# An antibody Fv against a HEAT repeat domain from Chloroflexota

The target is a HEAT repeat domain-containing protein from Chloroflexota, a small domain built of packed helices. Its surface here sets a mixed chemical problem. Greasy side chains such as I40, L44, I61, L64 and F72 lie among charged ones: R29 and R60 are basic, while E33, E65 and D36 are acidic. Prolines P37 and P70 offer flat, rigid patches, and the glycines G32, G35 and G67 leave the backbone exposed. A binder has to cover grease, answer charge and satisfy bare backbone, all within one footprint.

The binder is an antibody Fv with a heavy chain (HC) and a light chain (LC). Residues are numbered sequentially along each chain, not by an antibody scheme. Residues marked HC or LC belong to the binder; all others named belong to the target. Structures and outcomes alike are computed predictions, and no assay stands behind them. Each mutant is compared with the parent, meaning the best design so far.

Target sequence: MMTDNVNKLEYLLKQLNHVITSMRYSAARALGEYGDPAAIEPLLQTLKNDPVPAVRDAARIALLELGVDPTFAD

Starting design: VH: QVQLQQSGAEVKKPGESLKISCKGSGYSFTSYSIGWVRQMPGKGLEWMGIIYPYYSHTRYSPSFQGQVTISADKSISTAYMQWSSLKASDTAMYYCARLPLPNPEEGYSYPRRYFDIWGQGTMVTVSS VL: DIQMTQSPSTLSASVGDRVTITCRASQSISNYLAWYQQKPGKAPKLLIYQASKLQSGVPSRFSGSESGTEFTLTISSLQPDDFATYYCQQYYKRPLTFGQGTKLEIK

Structure prediction before any mutation:
Amino acid sequence: MMTDNVNKLEYLLKQLNHVITSMRYSAARALGEYGDPAAIEPLLQTLKNDPVPAVRDAARIALLELGVDPTFAD
Amino acid sequence: QVQLQQSGAEVKKPGESLKISCKGSGYSFTSYSIGWVRQMPGKGLEWMGIIYPYYSHTRYSPSFQGQVTISADKSISTAYMQWSSLKASDTAMYYCARLPLPNPEEGYSYPRRYFDIWGQGTMVTVSS
Amino acid sequence: DIQMTQSPSTLSASVGDRVTITCRASQSISNYLAWYQQKPGKAPKLLIYQASKLQSGVPSRFSGSESGTEFTLTISSLQPDDFATYYCQQYYKRPLTFGQGTKLEIK
């Protein structure tokens, strides 16, 4: 990884795919706090595909903080 | 029909606490986020923060972090803003406003962090 | 933070005029821009979202457009009811920010 060129957004997006659950959780929450819409599609993938419910919930909260409501059924 | 009804005007002294309210009606309160906007006398609009009532999560503008507390009571469809110790510089009109839900025609990934329904405002005057 | 700069600060025009209010973002914000109208003593009212989409119930004489980081609100034929202050707002990134406002005075 070329750490000299990684900005905060790129770093957090990479951590969203980390092998360690707590890193993915923390990355999802940090992406919501950071507030850049570039995180929306990656977070939607995490919400859909992450094996861990807590990480999916973190992605859901982050998406709401970015202005996207992933629960449109109701 | 959809309404945000805010609590009435307040006249306070510096150092006093205050909690103002914003009650949503005519829609599913927990399905929508609520933002707060300050307007100082004769000035423009300033975003203060957003609360997501379903998760009880709040995000603040850096300018207001630690200055106010935004909260909600889902059971009565009400959002709140409160100060622990008012300053004269807190004199302003305070609006609550609703963020719209995603429109299927625009796609679910389009952020909608603009305000479609506004409360009538609560004037807060802080003077000795 | 993304700064939104409106011009002019005050605009005087006659009924029937075509008026244009501009808002410039300090960086690219895509089309994540809204326009609001605020009359004295009243809450703001949403006019335009997505830079160019008209909110339900807003008269068709209002329109919005974008070119790069410059956004415009146009009133094609000014009516007496259009006396107000107009604000742009970006929603690309937090903090959400408004322009400083443009006061439209009708002669």
């Amino acid at each position: 990884m070329m750490t000299d060129n990684v900005n905060k957004l790129e770093y957090l997006l990479k951590q969203l795919n980390h092998v360690i659950t707590s890193m993915r959780y923390s990355a999802a929450r940090a992406l919501g706090e950071y507030g850049d819409p570039a995180a929306i599609e990656p977070l939607l993938q995490t919400l859909k595909n992450d094996p861990v419910p807590a990480v999916r919930d973190a992605a859901r909260i982050a998406l709401l903080e970015l202005g996207v409501d992933p629960t449109f059924a109701d | 029909q959809v309404q945000l009804q805010q609590s009435g005007a307040e006249v306070k002294k510096p150092g006093e606490s205050l909690k103002i309210s914003c009650k949503g009606s005519g829609y599913s309160f927990t399905s929508y986020s609520i933002g707060w906007v300050r307007q100082m006398p004769g000035k423009g609009l300033e975003w203060m923060g957003i609360i997501y009532p379903y998760y009880s999560h709040t995000r603040y503008s850096p300018s207001f972090q630690g200055q106010v507390t935004i909260s909600a009571d889902k059971s009565i469809s009400t959002a709140y803003m409160q100060w622990s110790s008012l300053k004269a510089s807190d004199t302003a009109m305070y609006y609550c406003a609703r963020l719209p839900l995603p429109n299927p025609e625009e796609g679910y990934s389009y952020p909608r962090r603009y305000f479609d329904i506004w409360g009538q405002g609560t004037m807060v005057t802080v003077s000795s | 933070d993304i700064q939104m700069t409106q011009s002019p600060s005050t605009l005087s025009a006659s009924v029937g005029d075509r008026v244009t209010i501009t808002c410039r973002a300090s960086q690219s914000i895509s089309n994540y821009l809204a326009w609001y109208q605020q009359k004295p003593g009243k809450a703001p009212k949403l006019l335009i979202y997505q830079a160019s989409k008209l909110q339900s119930g807003v008269p068709s004489r209002f329109s919005g457009s974008e070119s790069g980081t410059e956004f415009t609100l146009t009133i094609s034929s000014l009516q007496p009811d259009d006396f107000a202050t107009y604000y742009c707002q970006q929603y690309y990134k937090r903090p959400l920010t408004f322009g400083q406002g443009t006061k439209l005075e009708i002669k």

## HC P102I + LC K93L

Problem: Give me a call on HC P102I + LC K93L, made together on the starting design: keep, cut, or indifferent? The first substitution is in CDR-H3, the second in CDR-L3.

Solution: Keep; predicted binding improves, and both substitutions join the parent. The starting design has no reliably modelled placement on the target, so there are no old contacts to compare. In the mutant, HC I102 rests against V68, and its backbone hydrogen-bonds with the backbone of G67 and D69. LC L93 sits against G35. A likely reason is that two greasy side chains suit this partly nonpolar surface, but the pair is tested only together, so neither earns the credit alone.

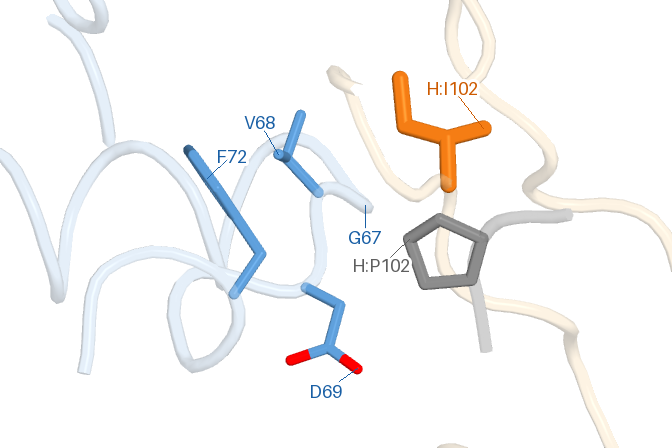
HC P102I in close-up, with the old side chain gray, the new one orange and target residues G67, V68, D69 and F72 in blue. In every panel, a dashed line is a polar contact in that particular model; the discussion ignores those that don't recur across predictions.

## LC R94H

Problem: Imagine a version of this binder that differs from the parent only by LC R94H, next door to LC L93 in CDR-L3. How would its affinity for the target compare?

Solution: Higher predicted affinity than the parent, so H94 is carried forward. In the parent, the side chain of LC R94 hydrogen-bonds to the backbone of G32, E33 and E65. The shorter histidine keeps only the bond to E65, but it also lies against E33, and its own backbone pairs with that of Y34. Elsewhere, HC Y55 now touches P70 and T71 and hydrogen-bonds to D74. Histidine, perhaps, fills this spot well while remaining polar enough to reach exposed backbone.

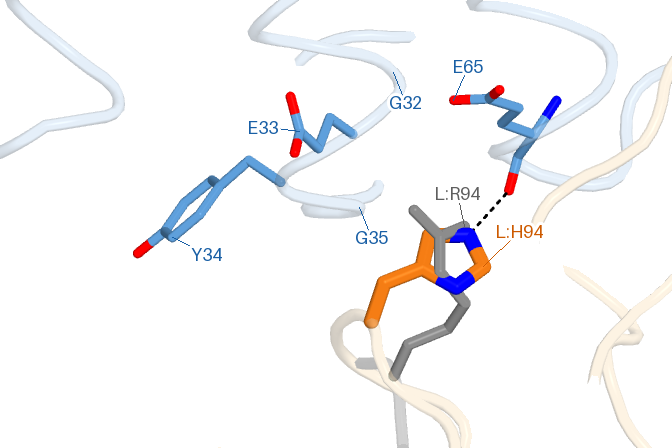
LC R94H in close-up, with target residues G32, E33, Y34, G35 and E65.

## HC Y52R

Problem: Claim: the HC Y52R mutant is a better binder than the parent. Agree or disagree? The position is in CDR-H2.

Solution: Disagree; it is predicted to bind far worse, and the parent stays as it is. HC Y52 lies against L64 and E65 and hydrogen-bonds to the backbone of L64. The arginine mutant has no trustworthy modelled pose, so its contacts can't be read. The probable cost is the loss of an aromatic ring beside a leucine, with a charged chain put in its place.

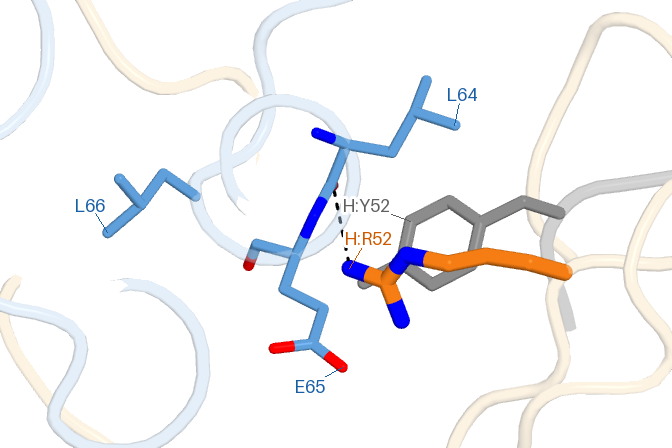
HC Y52R in close-up, with target residues L64, E65 and L66.

## HC S109Y + LC Y32F

Problem: Is HC S109Y + LC Y32F an upgrade over the parent for binding? One substitution is in CDR-H3, the other in CDR-L1.

Solution: No, it's a predicted downgrade, and neither substitution is kept. That is surprising from the contacts alone. HC S109 makes only marginal contact with I40, whereas HC Y109 covers I40, E41 and L44. LC F32 stays against P37, just as LC Y32 does. HC R59 and HC I102 even pick up contacts with E65 and G67. More contact does not mean better predicted binding here, and the contacts do not show why. Nor does this test say which substitution does the harm.

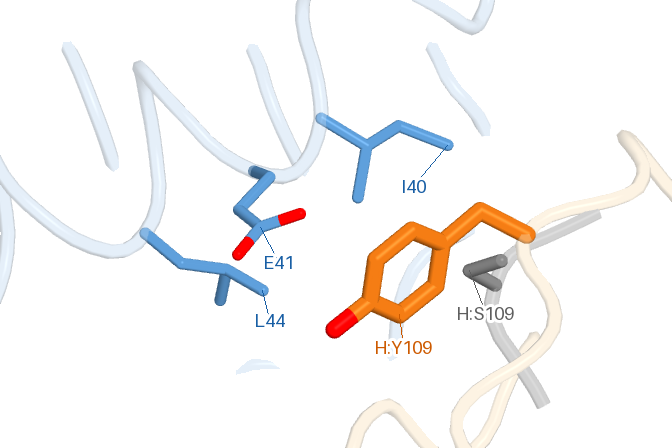
HC S109Y in close-up, with target residues I40, E41 and L44.

## LC Y92H

Problem: Claim: the LC Y92H mutant and the parent bind the target about equally. True or false? This CDR-L3 position is two residues before LC H94.

Solution: False; the mutant is predicted to bind far better, and H92 enters the parent. LC Y92 touches D36 and P37 and hydrogen-bonds to D36. LC H92 still covers both residues but lacks that hydrogen bond. Elsewhere, LC H94 now reaches G35, while HC R59 comes close to R29, a pairing of like charges that should not help. The listed contacts do not account for so large a gain. One modest inference is that a smaller aromatic ring fits beside P37 more comfortably.

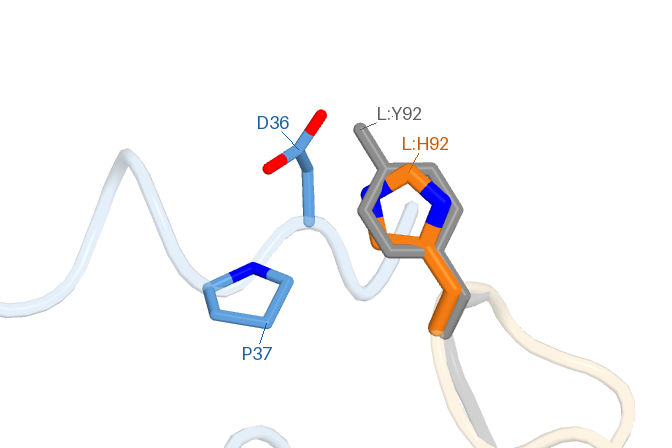
LC Y92H in close-up, with target residues D36 and P37.

## HC H57A + HC P111K

Problem: Give me a call on HC H57A + HC P111K: keep, cut, or indifferent? The first is in CDR-H2 and the second in CDR-H3.

Solution: Cut; predicted binding worsens by a large margin, and the parent is unchanged. In the parent, HC H57 lies against I61 and E65 and hydrogen-bonds to E65, while HC P111 covers P37. The mutant has no dependable pose of its own. Alanine is too small and nonpolar to replace what histidine does, and lysine brings charge to a spot where proline meets proline. Either change could be the culprit, and this pair cannot separate them.

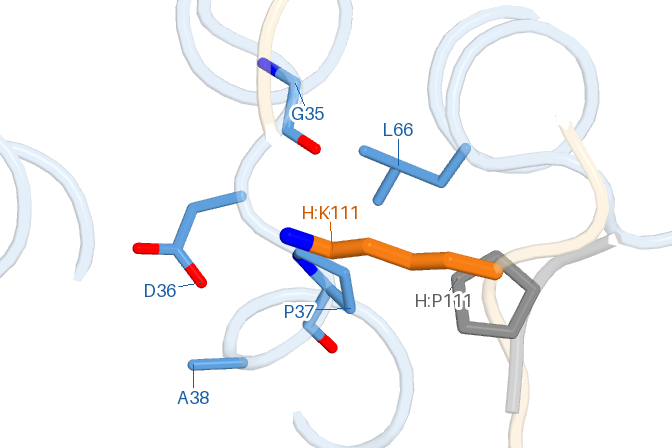
HC P111K in close-up, with the mutant laid onto the earlier design's pose and target residues G35, D36, P37, A38 and L66.

## HC R59S + HC E105T

Problem: Imagine a version of this binder that differs from the parent only by HC R59S + HC E105T, in CDR-H2 and CDR-H3. How would its affinity for the target compare?

Solution: Comparable predicted affinity, roughly unchanged, so the parent stands. HC R59 forms a salt bridge with E65 and touches E33, yet it also sits near the like-charged R29. HC S59 hardly reaches E65. HC T105 stays against F72, as HC E105 does. Around them, LC H94 gains side-chain hydrogen bonds to the backbone of G32 and E33, while HC R113 loses its bond to the backbone of E65. Gains and losses may offset one another; at least, losing the salt bridge carries no visible net penalty in this pair.

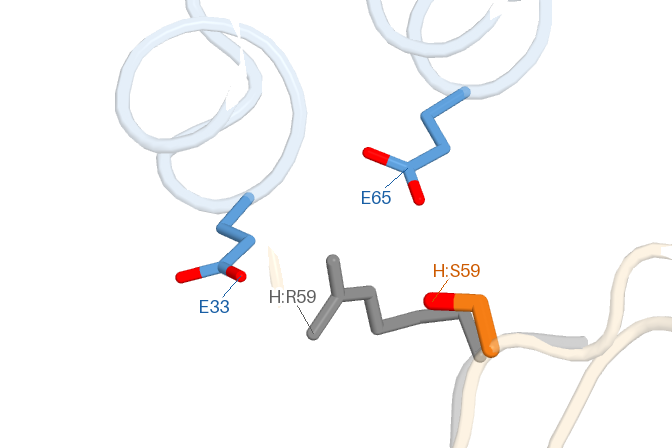
HC R59S in close-up, with target residues E33 and E65.

## HC Y108H

Problem: Claim: the HC Y108H mutant is a better binder than the parent. Agree or disagree? The position is in CDR-H3.

Solution: Disagree; it's predicted to be about equal, and Y108 is retained. Neither the tyrosine nor the histidine holds a lasting contact with the target. The one recorded shift is elsewhere, where HC R59 no longer sits close to R29. A side chain that does not touch the target can plausibly change without much effect.

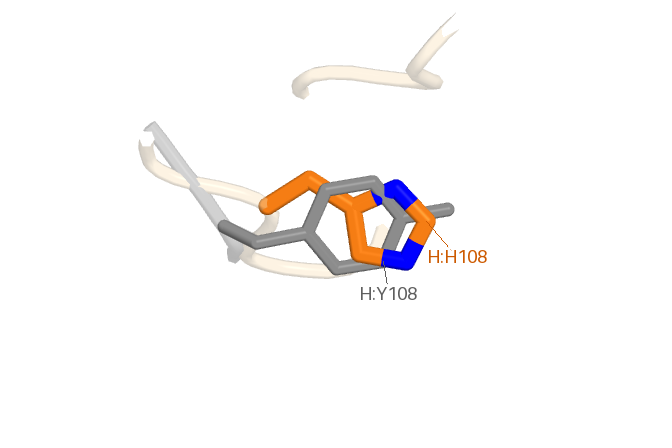
HC Y108H in close-up, with no target residue close enough to be drawn.

## HC I102R + HC P111E

Problem: Is HC I102R + HC P111E an upgrade over the parent for binding? Both substitutions fall in CDR-H3.

Solution: No, it's a large predicted downgrade, and the parent keeps I102 and P111. The contacts look intact: HC R102 still lies against V68 and keeps the backbone hydrogen bonds with G67 and D69, and HC E111 still covers P37. What changes is the character of the side chains. Both substitutions put a charge where an uncharged, largely nonpolar residue met V68 or P37, which is a reasonable explanation for the loss. How it divides between them remains unknown.

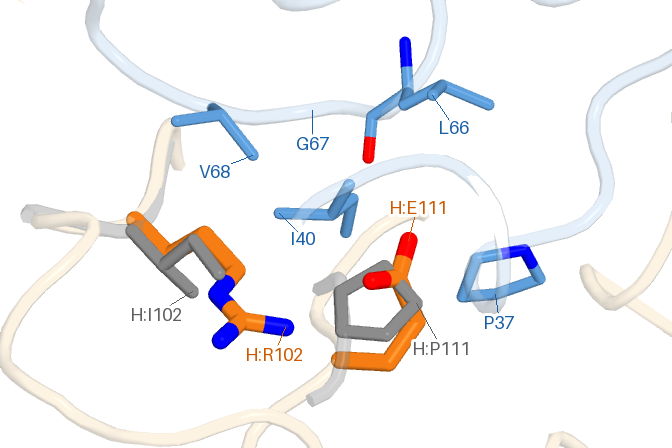
HC I102R and HC P111E in close-up, with target residues P37, I40, L66, G67 and V68.

## LC Y32F

Problem: Claim: the LC Y32F mutant and the parent bind the target about equally. True or false? This is the CDR-L1 substitution seen earlier beside HC S109Y, now on its own.

Solution: True, about equally, by prediction; the parent keeps Y32. Both rings rest against P37, and the tyrosine's hydroxyl makes no listed contact, so removing it plausibly costs little. The result also points to HC S109Y as the likelier source of the earlier loss, though that pair was tested before LC Y92H joined the parent.

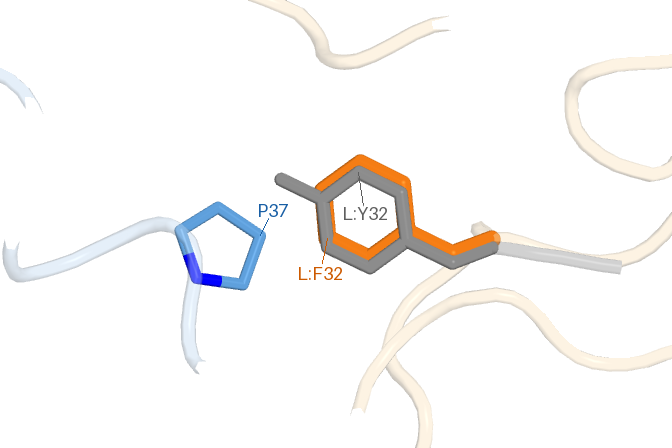
LC Y32F in close-up, with target residue P37.

## HC E105M

Problem: Give me a call on HC E105M, in CDR-H3: keep, cut, or indifferent?

Solution: Indifferent; predicted binding is flat, and E105 stays. Glutamate and methionine both lie against F72. The only other noted change is that HC R59 is no longer close to R29. Methionine might be expected to suit an aromatic neighbor better than an acid does, but no gain appears. With threonine also tolerated here in a pair, the position seems permissive.

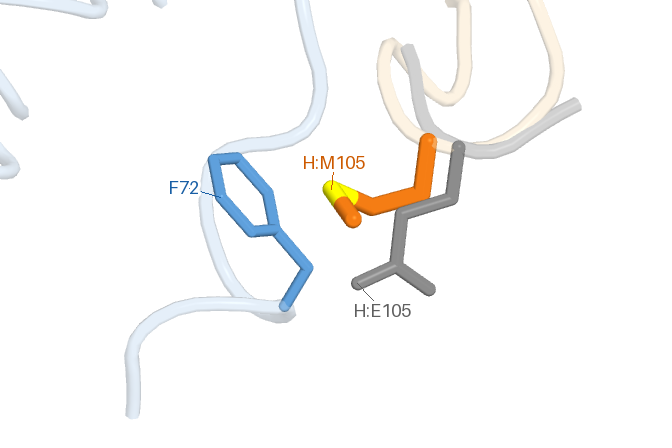
HC E105M in close-up, with target residue F72.

## HC R59L + LC Y32A

Problem: Imagine a version of this binder that differs from the parent only by HC R59L + LC Y32A, in CDR-H2 and CDR-L1. How would its affinity for the target compare?

Solution: Higher predicted affinity than the parent, so L59 and A32 are both carried forward. HC R59 gives up its salt bridge with E65, its contact with E33 and its awkward closeness to R29; HC L59 simply rests against E65. LC A32 no longer holds P37, but HC Y110 now covers that proline. LC H94 gains side-chain hydrogen bonds to the backbone of G32 and E33, while HC Y52, HC L101 and HC R113 each lose a contact. The rearrangement may pay for what is lost, but the contacts do not prove it, and the two substitutions share the credit.

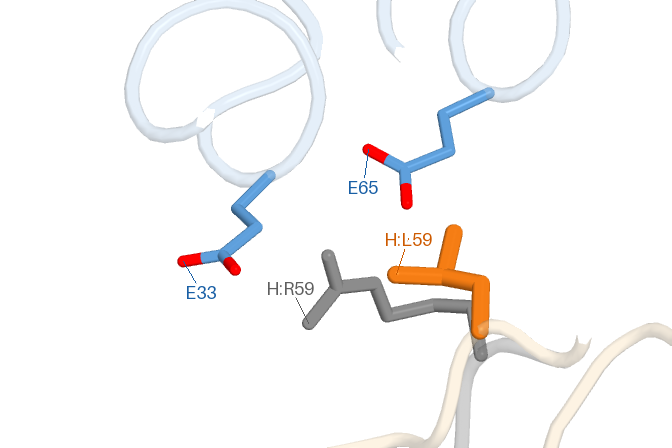
HC R59L in close-up, with target residues E33 and E65.

## HC I102V

Problem: Claim: the HC I102V mutant is a better binder than the parent. Agree or disagree? This CDR-H3 position is one of the first two changed.

Solution: Disagree; it's predicted to be about equal, and I102 remains. HC V102 still lies against V68 and keeps the backbone hydrogen bonds with G67 and D69. Valine is only slightly smaller than isoleucine and just as nonpolar, which probably explains the flat result.

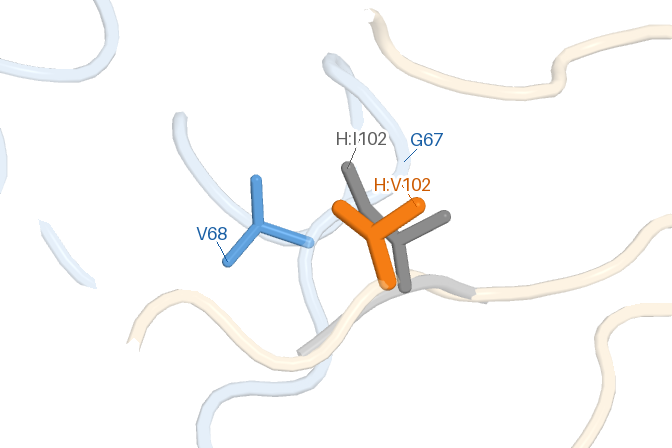
HC I102V in close-up, with target residues G67 and V68.

## HC Y52Q

Problem: Is HC Y52Q an upgrade over the parent for binding? It returns to the CDR-H2 position where arginine was tried.

Solution: No, it's a predicted downgrade, and Y52 stays. Tyrosine and glutamine both touch L64, so the contact survives in name. Glutamine, however, is polar and has no aromatic ring, and probably covers a leucine less well. The same reasoning fits the arginine mutant.

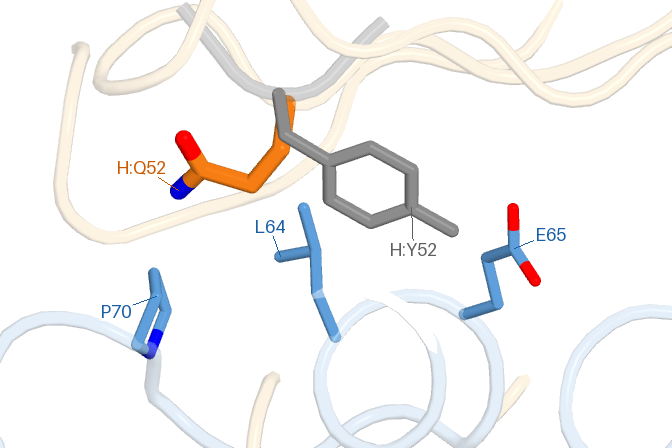
HC Y52Q in close-up, with target residues L64, E65 and P70.

## HC Y110K + LC H94F

Problem: Claim: the HC Y110K + LC H94F mutant and the parent bind the target about equally. True or false? The substitutions are in CDR-H3 and CDR-L3.

Solution: False; the mutant is predicted to bind worse, so both are dropped. HC K110 loses the tyrosine's contact with P37. LC F94 keeps the backbone pairing with Y34 and covers E33, Y34, G35 and E65, but it cannot make histidine's side-chain hydrogen bonds to the backbone of G32, E33 and E65. New contacts from HC Y52 and HC R113 do not make up the difference. Lost polar bonding is a plausible cause, though the lysine may share the blame.

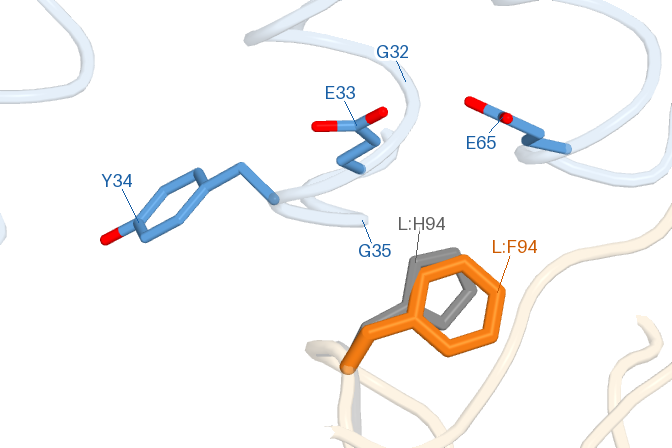
LC H94F in close-up, with target residues G32, E33, Y34, G35 and E65.

## LC H94P

Problem: Give me a call on LC H94P, a single substitution in CDR-L3: keep, cut, or indifferent?

Solution: Cut; predicted binding worsens by a large margin, and H94 stays. LC P94 touches only G35. Gone are the side-chain hydrogen bonds to the backbone of G32, E33 and E65, and so is the backbone pairing with Y34. HC L59 and LC L93 also lose contacts, with E65 and Y34. HC R113 gains a bond to the backbone of E65, evidently not enough. Proline's side chain cannot hydrogen-bond, which likely accounts for part of the loss.

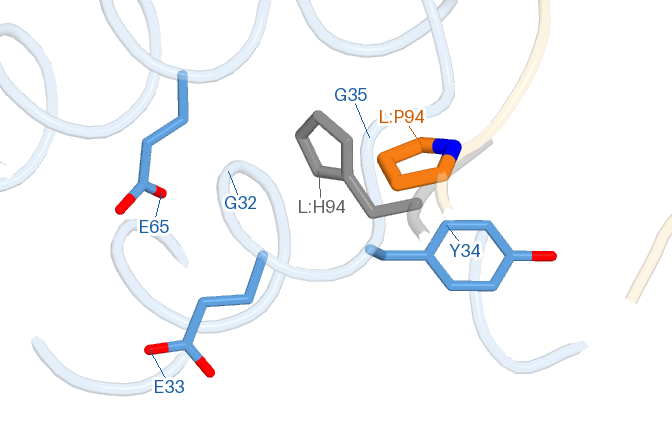
LC H94P in close-up, with target residues G32, E33, Y34, G35 and E65.

## HC H57M

Problem: Imagine a version of this binder that differs from the parent only by HC H57M, in CDR-H2. How would its affinity for the target compare?

Solution: Far lower predicted affinity than the parent, which keeps H57. HC M57 still covers I61 and L64, but loses both the contact and the hydrogen bond that HC H57 makes with E65. LC H92 also loses its contact with P37. Methionine supplies grease without a polar partner for the glutamate, the probable weakness. With no second substitution involved, this result ties a large loss to position 57 itself.

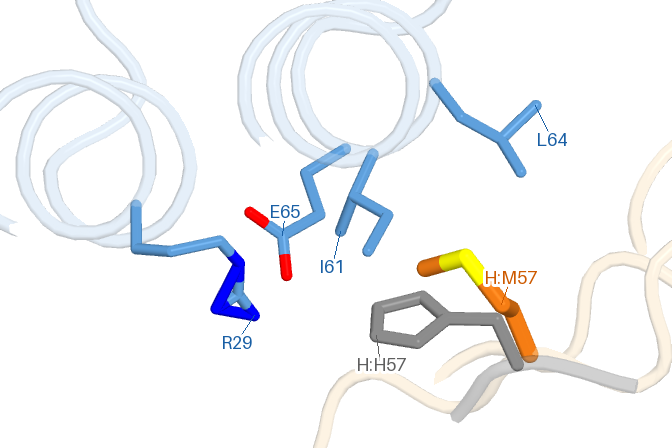
HC H57M in close-up, with target residues R29, I61, L64 and E65.

## LC H94G

Problem: Claim: the LC H94G mutant is a better binder than the parent. Agree or disagree? Here the CDR-L3 side chain is removed altogether.

Solution: Disagree; it is predicted to bind far worse, and H94 is kept. The backbone pairing with Y34 survives, but every side-chain contact disappears, including the hydrogen bonds to the backbone of G32, E33 and E65. HC L101 and HC R113 gain contacts with V68 and E65 without rescuing the mutant. The inference is that the backbone pairing is not sufficient and the histidine side chain matters.

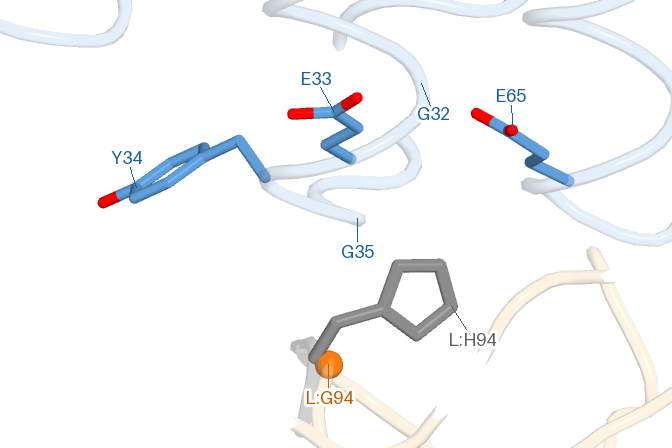
LC H94G in close-up, with target residues G32, E33, Y34, G35 and E65.

## The best design overall

The best design is the mutant that brought in HC R59L + LC Y32A. It carries HC P102I and R59L with LC Y32A, Y92H, K93L and R94H, and is predicted to bind far better than the starting design.

Final design: VH: QVQLQQSGAEVKKPGESLKISCKGSGYSFTSYSIGWVRQMPGKGLEWMGIIYPYYSHTLYSPSFQGQVTISADKSISTAYMQWSSLKASDTAMYYCARLPLINPEEGYSYPRRYFDIWGQGTMVTVSS VL: DIQMTQSPSTLSASVGDRVTITCRASQSISNALAWYQQKPGKAPKLLIYQASKLQSGVPSRFSGSESGTEFTLTISSLQPDDFATYYCQQYHLHPLTFGQGTKLEIK

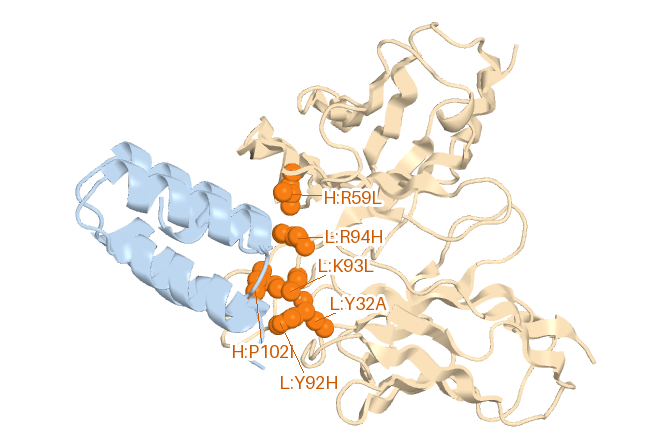
The whole final complex, with the target pale blue, the binder pale orange and the side chains that differ from the start shown as orange spheres.

## What this target wants from a binder

The predictions favor histidine at LC 94, with a side chain that both fills space and hydrogen-bonds to the backbone of G32, E33 and E65. Glycine and proline there are predicted to be very costly, and phenylalanine also falls short, though in a pair. At HC 57 they favor histidine again, touching I61 and L64 while hydrogen-bonding to E65; grease alone is not enough.

HC 52 favors an aromatic tyrosine against L64, rather than glutamine or arginine. HC 102 favors a modest aliphatic side chain beside V68, with isoleucine and valine about equal. Charge at HC 102 or HC 111 is best avoided, although those changes were tested only in pairs. LC 92 favors histidine over tyrosine beside D36 and P37, for reasons the contacts leave open.

Leucine at HC 59 and alanine at LC 32 are favored as a pair, without separate proof for either. HC 105 and HC 108 look tolerant, leaving room to tune other properties. At HC 109, added bulk is suspect even though it adds contact. The broad lesson is to match grease with grease, give E65 and the exposed backbone polar partners, and not to take more contact as proof of better binding.